Engineer: The target is an anti-sigma factor antagonist from Acanthopleuribacteraceae.

Target sequence: MTVKCDTLDNLTVIRVAGRLDSVTCSELEDKTLRTIGAGQHNLILDLSEVPFISSAGLRVILIATKKVHGQGKLVLCGLKAQVREIIEMAGFHNIIKVYDDLEGAKAVFG

Starting nanobody, numbered sequentially along the chain: EVQLQASGGGLVQPGGSLRLSCAASGIESGPLSGSWYRQAPGKQREVVATIHILDYTNYQDSVEGRFTISRDMAKNTVYLQMNSLKPEDTAVYFCNAVFLRGEIRQYWGQGTQVTVSS

Structure prediction before any mutation:
Amino acid sequence: MTVKCDTLDNLTVIRVAGRLDSVTCSELEDKTLRTIGAGQHNLILDLSEVPFISSAGLRVILIATKKVHGQGKLVLCGLKAQVREIIEMAGFHNIIKVYDDLEGAKAVFG
Amino acid sequence: EVQLQASGGGLVQPGGSLRLSCAASGIESGPLSGSWYRQAPGKQREVVATIHILDYTNYQDSVEGRFTISRDMAKNTVYLQMNSLKPEDTAVYFCNAVFLRGEIRQYWGQGTQVTVSS
């Protein structure tokens, strides 16, 4: 799993590649918490190269979502079919906005 | 095997309150989400309220402010507190839980009847 981070103005794009599971999710957790701690509250998580997400991975995302609430927002983009099924069946799309691709996600930040 | 037992339904006057309980058995970890659905005669089953991990909650517009979903992790139970009940809340209420254990799966409890009438 790799995590790459790009900040443009007040928007940070975090690109994740590989499985998001209990073994791998700590790197994403560290990156998101450090980004938020540095004052960046507008986040896009690009999951287009994530084939699988576990409960631990979902928890990392929801923790980051909660931490930016009131100051900015976190959105997802590029969900693969399996990840999209998990997000939708569990109802997380009602908590976190999901976009088809990175360009659509960027547009909502103005 | 995961089993959900819904209870707490009954007959109540308009303006009254009921508390529904959905107890889960056969699990070693909590669900990703727990929900209450309802189905009135002649209508499709609809989601009323959902509670997710980290206690995020969502409500149908018609019940927001009157209903509260909550859970007790020690008892593996999800609750729906229904206040200020109206005749239009009359329905069979079903609990639902979504688990991710290798694969995403959902489970349904049996329905419990809620009737709001004078």

Analyst: All structures and binding effects here are computed predictions, not measurements.

Engineer: What does Y56D+I104W do to the nanobody?

Analyst: It is predicted to bind much more weakly than the start, which remains the incumbent. Binder Tyr56 originally lies against target Leu62, Lys66 and Ile95, and binder Ile104 against target Glu85, Ile86 and Met89. The mutant has no reliable pose. Aspartate may put charge on a greasy patch, or tryptophan may be too large.

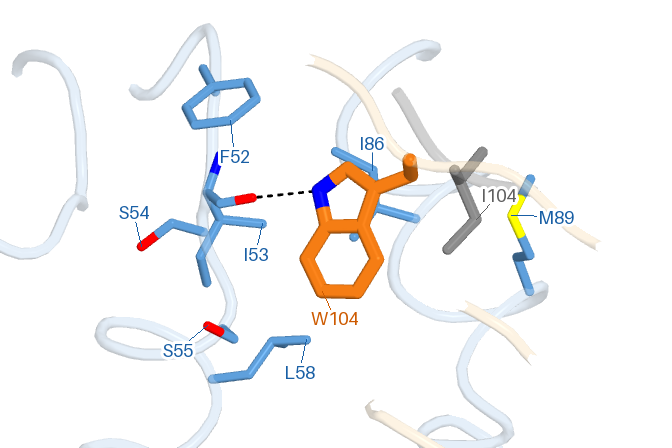
I104W near target Ile86 and Met89, with the old side chain gray, the new one orange and target residues blue. In every panel, a dashed line is a polar contact in that particular model; the text goes by what most predictions agree on, which may be fewer bonds.

Engineer: How about V98L+L100F in CDR3?

Analyst: That comes out far behind in the prediction. In the incumbent, Val98 touches target Met89 and Ala90, while Leu100 touches target Ser54 and Ile86. Both mutations add hydrophobic bulk, so crowding is plausible, but the modelled complex is too uncertain to show it.

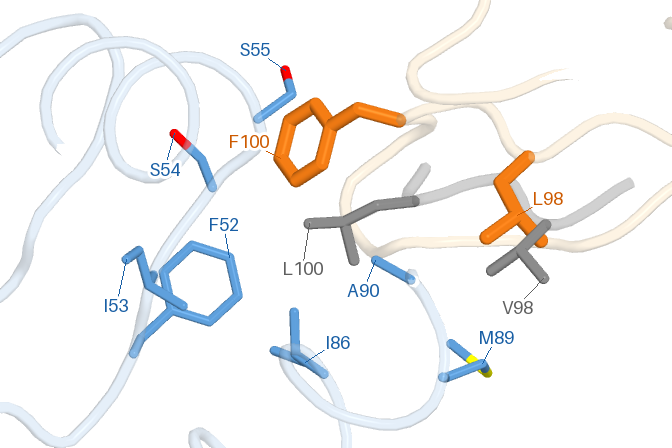
V98L+L100F beside target Ser54, Ile86, Met89 and Ala90.

Engineer: And H52L+L54Y in CDR2?

Analyst: The pair is predicted to weaken binding. Leucine at binder position 52 still meets target Phe92 and Ile95, but cannot make histidine's hydrogen bond to the target's Ala90 backbone. Tyrosine at 54 trades target Leu62 and Ile63 for Arg59, and binder Ile53 loses target Phe92. Either the missing bond or the altered packing could be responsible.

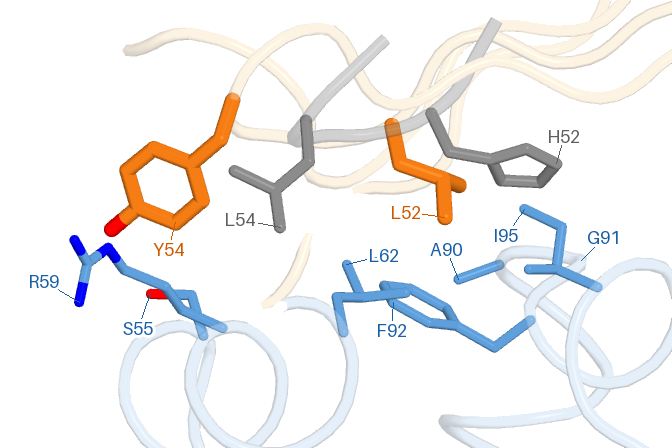
H52L+L54Y with target Arg59, Leu62, Ala90 and Phe92.

Engineer: What happens with I104L+R105L?

Analyst: It falls behind the incumbent in the prediction. Binder Leu104 meets target Glu85, Ile86 and Met89 just as isoleucine does. Binder Arg105 only grazes target Met89, and its replacement makes no lasting contact. These small differences don't explain the result.

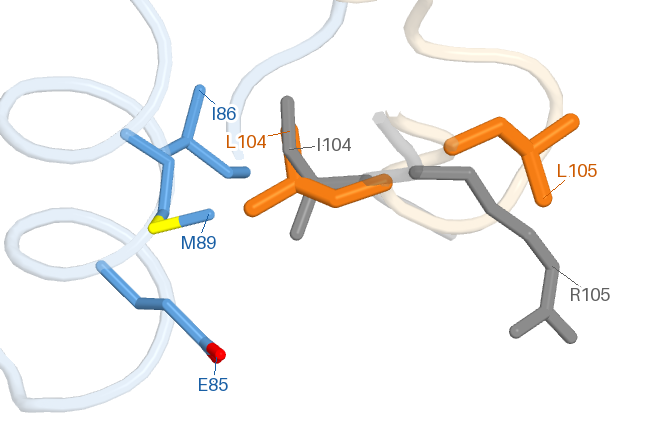
I104L+R105L near target Glu85, Ile86 and Met89.

Engineer: What does the round with L32N+L54T give?

Analyst: Predicted binding is much weaker. The incumbent's Leu32, in CDR1, rests on target Ser55, Leu58, Ala90 and Phe92, and its Leu54 on target Leu62 and Ile63. Polar replacements probably suit these largely nonpolar surfaces poorly, though the mutant cannot be placed with confidence.

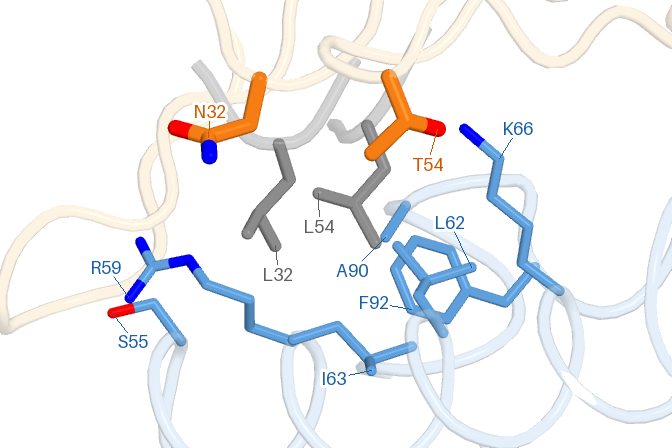
L32N+L54T among target Ser55, Leu62, Ile63 and Phe92.

Engineer: How does L54E+L100W fare?

Analyst: It is predicted to bind more weakly. Binder Glu54 forms a salt bridge with target Arg59 but gives up Leu62, while binder Trp100 adds target Phe52 and Ser55. Meanwhile, the binder's Leu32 loses target Leu58 and its Ile104 loses target Glu85. The new interactions may not repay the disturbed packing, since exposed salt bridges often contribute little.

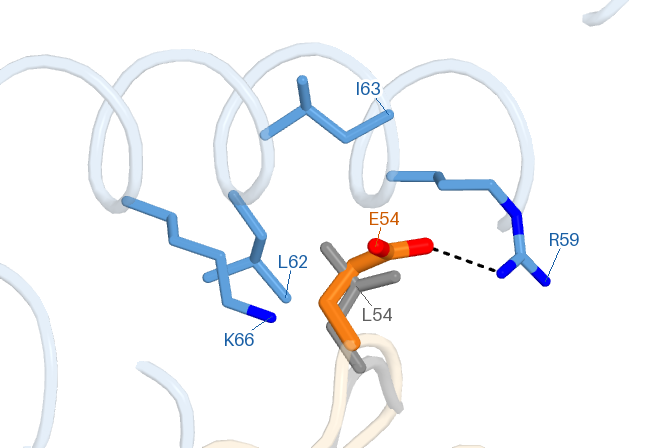
L54E beside target Arg59, Leu62, Ile63 and Lys66.

Engineer: And L32Y+L54H?

Analyst: The prediction puts it far behind. Rings with polar groups replace the binder leucines that cover target Leu58, Phe92, Leu62 and Ile63, and no dependable pose emerges. Together with L32N+L54T, this suggests that at least one of these sites prefers an aliphatic side chain.

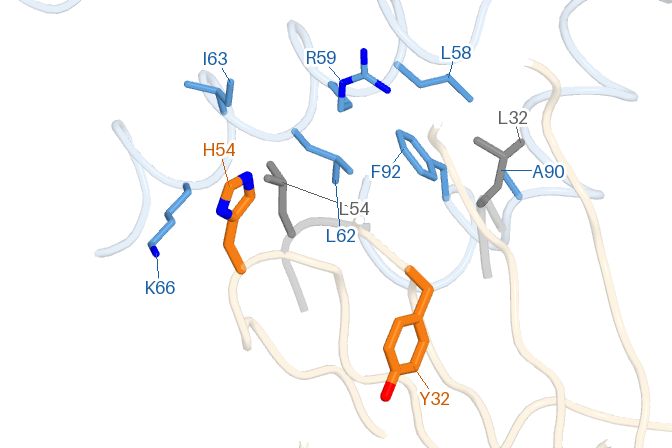
L32Y+L54H with target Leu58, Leu62, Ile63 and Phe92.

Engineer: What about E28L+I104L?

Analyst: These mutations are predicted to weaken binding. Binder position 28 has no persistent target contact with either residue, and Leu104 retains target Glu85, Ile86 and Met89, so the contacts offer no explanation. I104L recurring in a weaker design hints that isoleucine's shape matters, but it is not isolated.

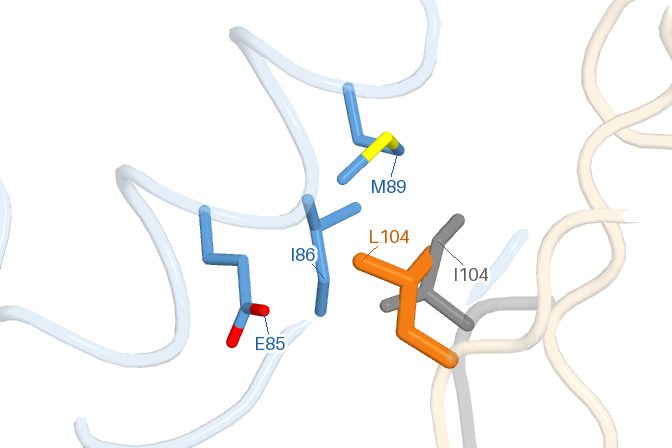
I104L against target Glu85, Ile86 and Met89.

Engineer: What comes of S33T+G102E?

Analyst: This design is predicted to bind more tightly and becomes the incumbent, carrying both mutations forward. Binder Thr33 keeps serine's hydrogen bond to the target's Ala90 backbone and now also packs against that residue, plausibly through its extra methyl group. Binder position 102 only brushes target Phe52, before and after. The contacts point to threonine, although Glu102 may contribute.

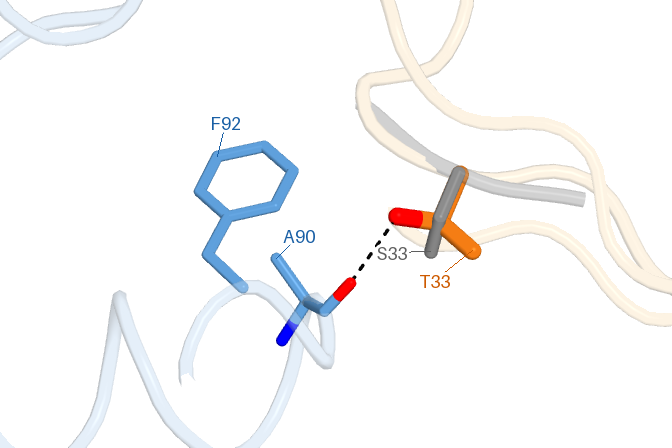
S33T beside target Ala90 and Phe92.

Engineer: On that background, what does I53M+L100V do?

Analyst: It is predicted to weaken binding sharply. Binder Met53 keeps target Arg59, Leu62 and Phe92 but loses Leu58, which Ile53 reaches in this incumbent. Binder Val100 retains target Ser54 and Ile86, adds Phe52, and hydrogen-bonds through its backbone to target Ser55. However, the binder's Tyr56 loses its bond to the target's Lys66 backbone, and its Ile104 loses target Glu85. The shorter valine may draw CDR3 inward at a cost elsewhere.

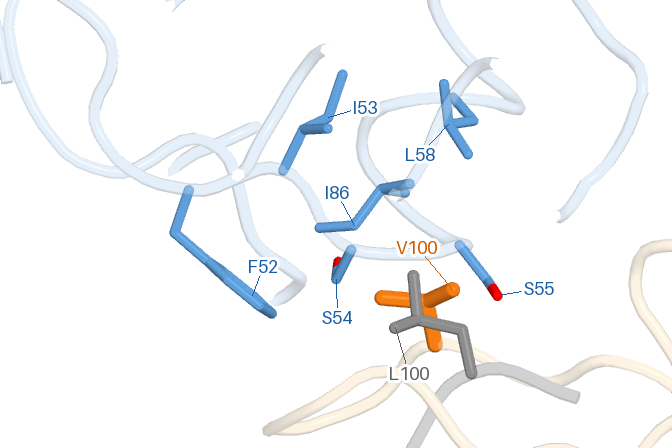
L100V near target Phe52, Ser54, Ser55 and Ile86.

Engineer: And L32A+I104A?

Analyst: That design is predicted to bind far more weakly. Binder Ala32 loses leucine's hold on target Ser55, Leu58 and Ala90, while binder Ala104 keeps target Met89 but no longer reaches Glu85 or Ile86. The binder's Leu100 picks up target Ser55 and Leu58, apparently too little to replace the lost hydrophobic surface.

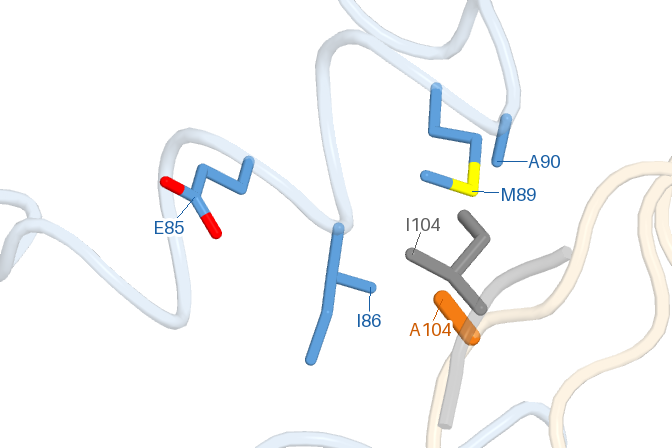
I104A with target Glu85, Ile86 and Met89.

Engineer: How do L100V+I104L behave together?

Analyst: They come out far behind in the prediction. Binder Val100 again bonds through its backbone to target Ser55, and binder Leu104 keeps isoleucine's partners. Elsewhere, the binder's His52 loses target Phe92, its Val98 loses target Ala90, and its Tyr56 loses the bond to target Lys66. Both valine designs thus pair local gains with distant losses, suggesting a less favorable seating of the nanobody.

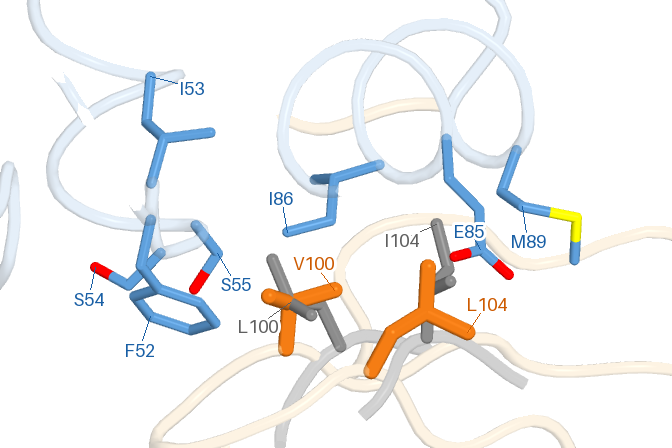
L100V+I104L near target Ser55, Glu85, Ile86 and Met89.

Engineer: What about L54V+L100D?

Analyst: Much weaker binding is predicted. Binder Val54 keeps target Leu62 but loses Arg59 and Ile63. Binder Asp100 leaves target Ser54 and Ile86 and hydrogen-bonds to Ser55. Contacts appear elsewhere, but the binder's Leu32 loses target Leu58 and Ala90, and its His52 loses the bond to Ala90. A charged group is probably a poor substitute for leucine beside target Ile86.

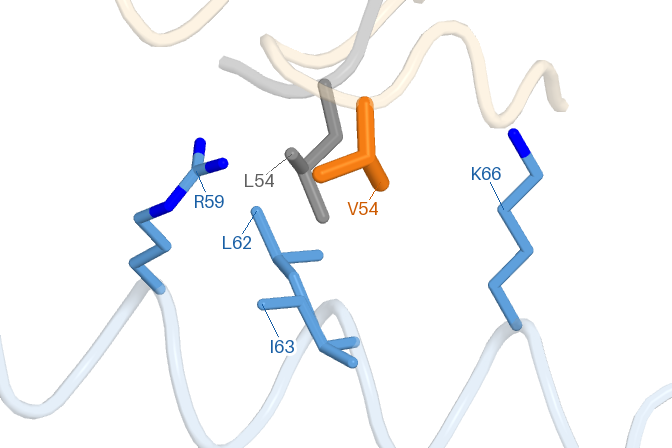
L54V beside target Arg59, Leu62, Ile63 and Lys66.

Engineer: Where does I53W+L54Y land?

Analyst: Far behind the incumbent in the prediction. The binder's Ile53 and Leu54 lie along the target helix bearing Leu58, Arg59, Leu62 and Ile63. Adjacent large aromatics may not fit there, though there is no trustworthy pose to confirm a clash.

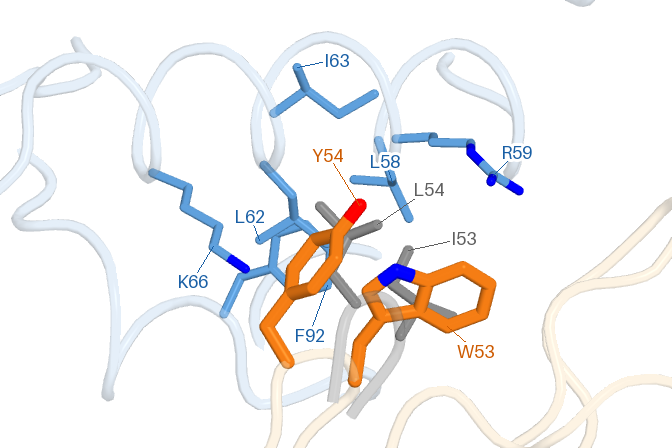
I53W+L54Y with target Leu58, Arg59, Leu62 and Ile63.

Engineer: And T33A+H52K?

Analyst: This pair is predicted to weaken binding greatly. Binder Thr33 and His52 both hydrogen-bond to the target's Ala90 backbone. Alanine has no hydroxyl for that job, and lysine would bring charge near target Phe92 and Ile95. Either could hurt, but the mutant's placement is unresolved.

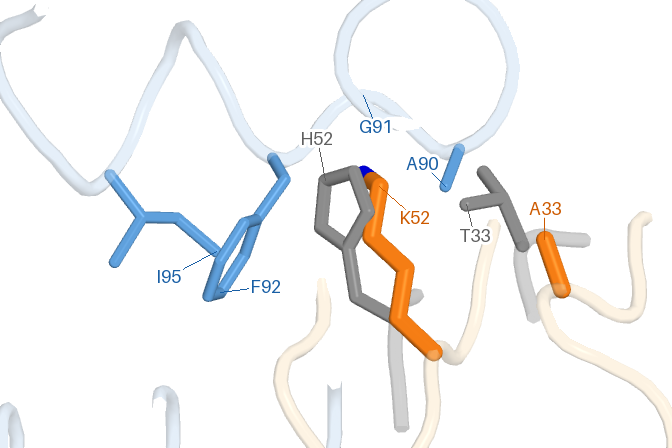
T33A+H52K near target Ala90, Gly91, Phe92 and Ile95.

Engineer: What does I53M+Y56F give?

Analyst: It comes out ahead in the prediction, so both mutations enter the incumbent. Binder Phe56 gives up tyrosine's hydrogen bond to the target's Lys66 backbone yet stays against Leu62, Lys66 and Ile95, suggesting that the ring matters more than the hydroxyl. Binder Met53 again keeps target Arg59, Leu62 and Phe92 without Leu58. The contacts don't explain the gain, and neither mutation can take sole credit. Methionine's presence here does make valine the likelier problem in I53M+L100V.

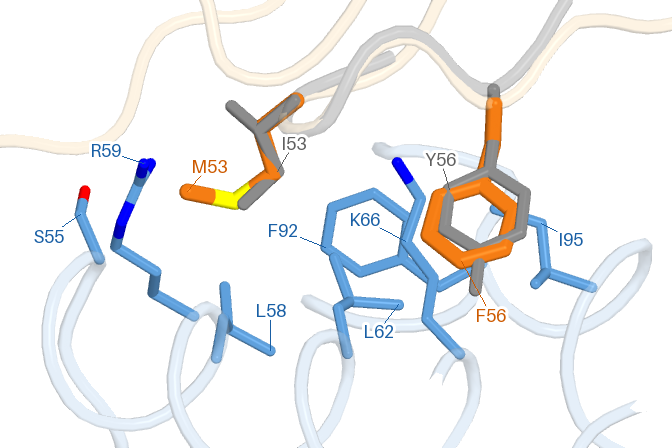
I53M+Y56F among target Arg59, Leu62, Lys66, Phe92 and Ile95.

Engineer: How about H52Q+L100F?

Analyst: It is predicted to bind more weakly, and the incumbent stays. Binder Gln52 preserves the bond to the target's Ala90 backbone and adds one to Gly91. Binder Phe100 spreads onto target Phe52, Ile53, Ser55 and Leu58, but binder Leu32 loses target Ser55, Leu58 and Ala90. The larger ring may be displacing Leu32 from a shared surface.

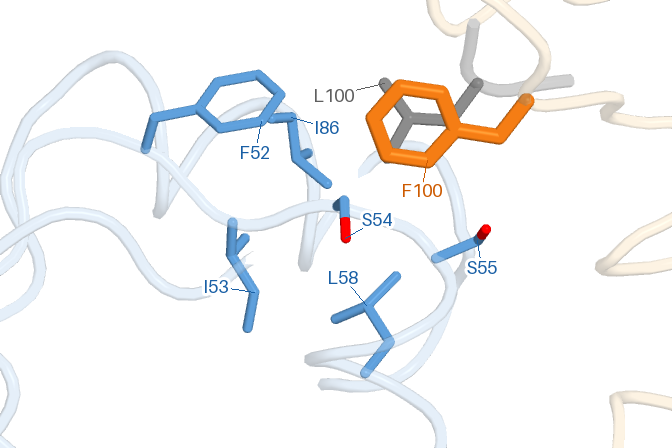
L100F beside target Phe52, Ile53, Ser55, Leu58 and Ile86.

Engineer: Which design is best overall?

Analyst: The one carrying S33T+I53M+Y56F+G102E. It is predicted to bind much more tightly than the start, with a confidently modelled interface.

Final sequence: EVQLQASGGGLVQPGGSLRLSCAASGIESGPLTGSWYRQAPGKQREVVATIHMLDFTNYQDSVEGRFTISRDMAKNTVYLQMNSLKPEDTAVYFCNAVFLREEIRQYWGQGTQVTVSS

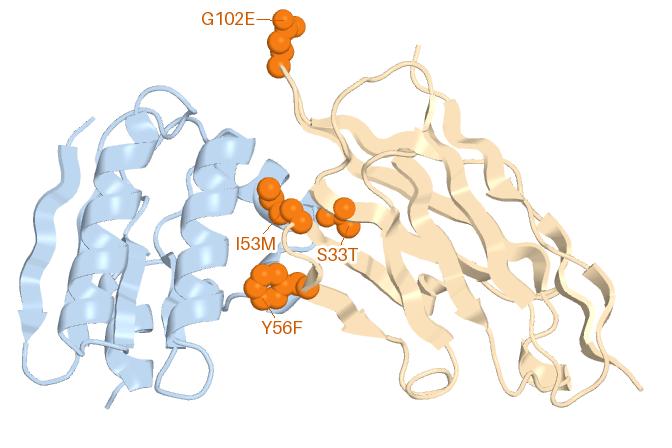
The whole final complex, with the target pale blue, the binder pale orange and the side chains of S33T+I53M+Y56F+G102E as orange spheres.

Engineer: So what does this target want from a binder?

Analyst: The predictions favor well-fitted hydrophobic side chains over its helices, with neutral hydrogen-bond donors, binder Thr33 and His52, meeting the target backbone at Ala90. In CDR2, they favor aliphatic Met53 and Leu54 along target Arg59, Leu62 and Ile63, and an aromatic ring at 56 against target Leu62, Lys66 and Ile95. Binder Leu32 covers target Ser55, Leu58 and Ala90. In CDR3, Val98, Leu100 and Ile104 supply moderately sized, branched side chains around target Ile86 and Met89.

The predictions disfavor making these hydrophobic positions polar or charged, shortening them, or replacing the aliphatic ones with aromatics. Designs with leucine at 104 or without His52 also fall behind. Because every round pairs mutations, each single-position preference is an inference. Extra contacts at one residue often accompany losses at another, so the predictions favor changes that keep all three loops seated.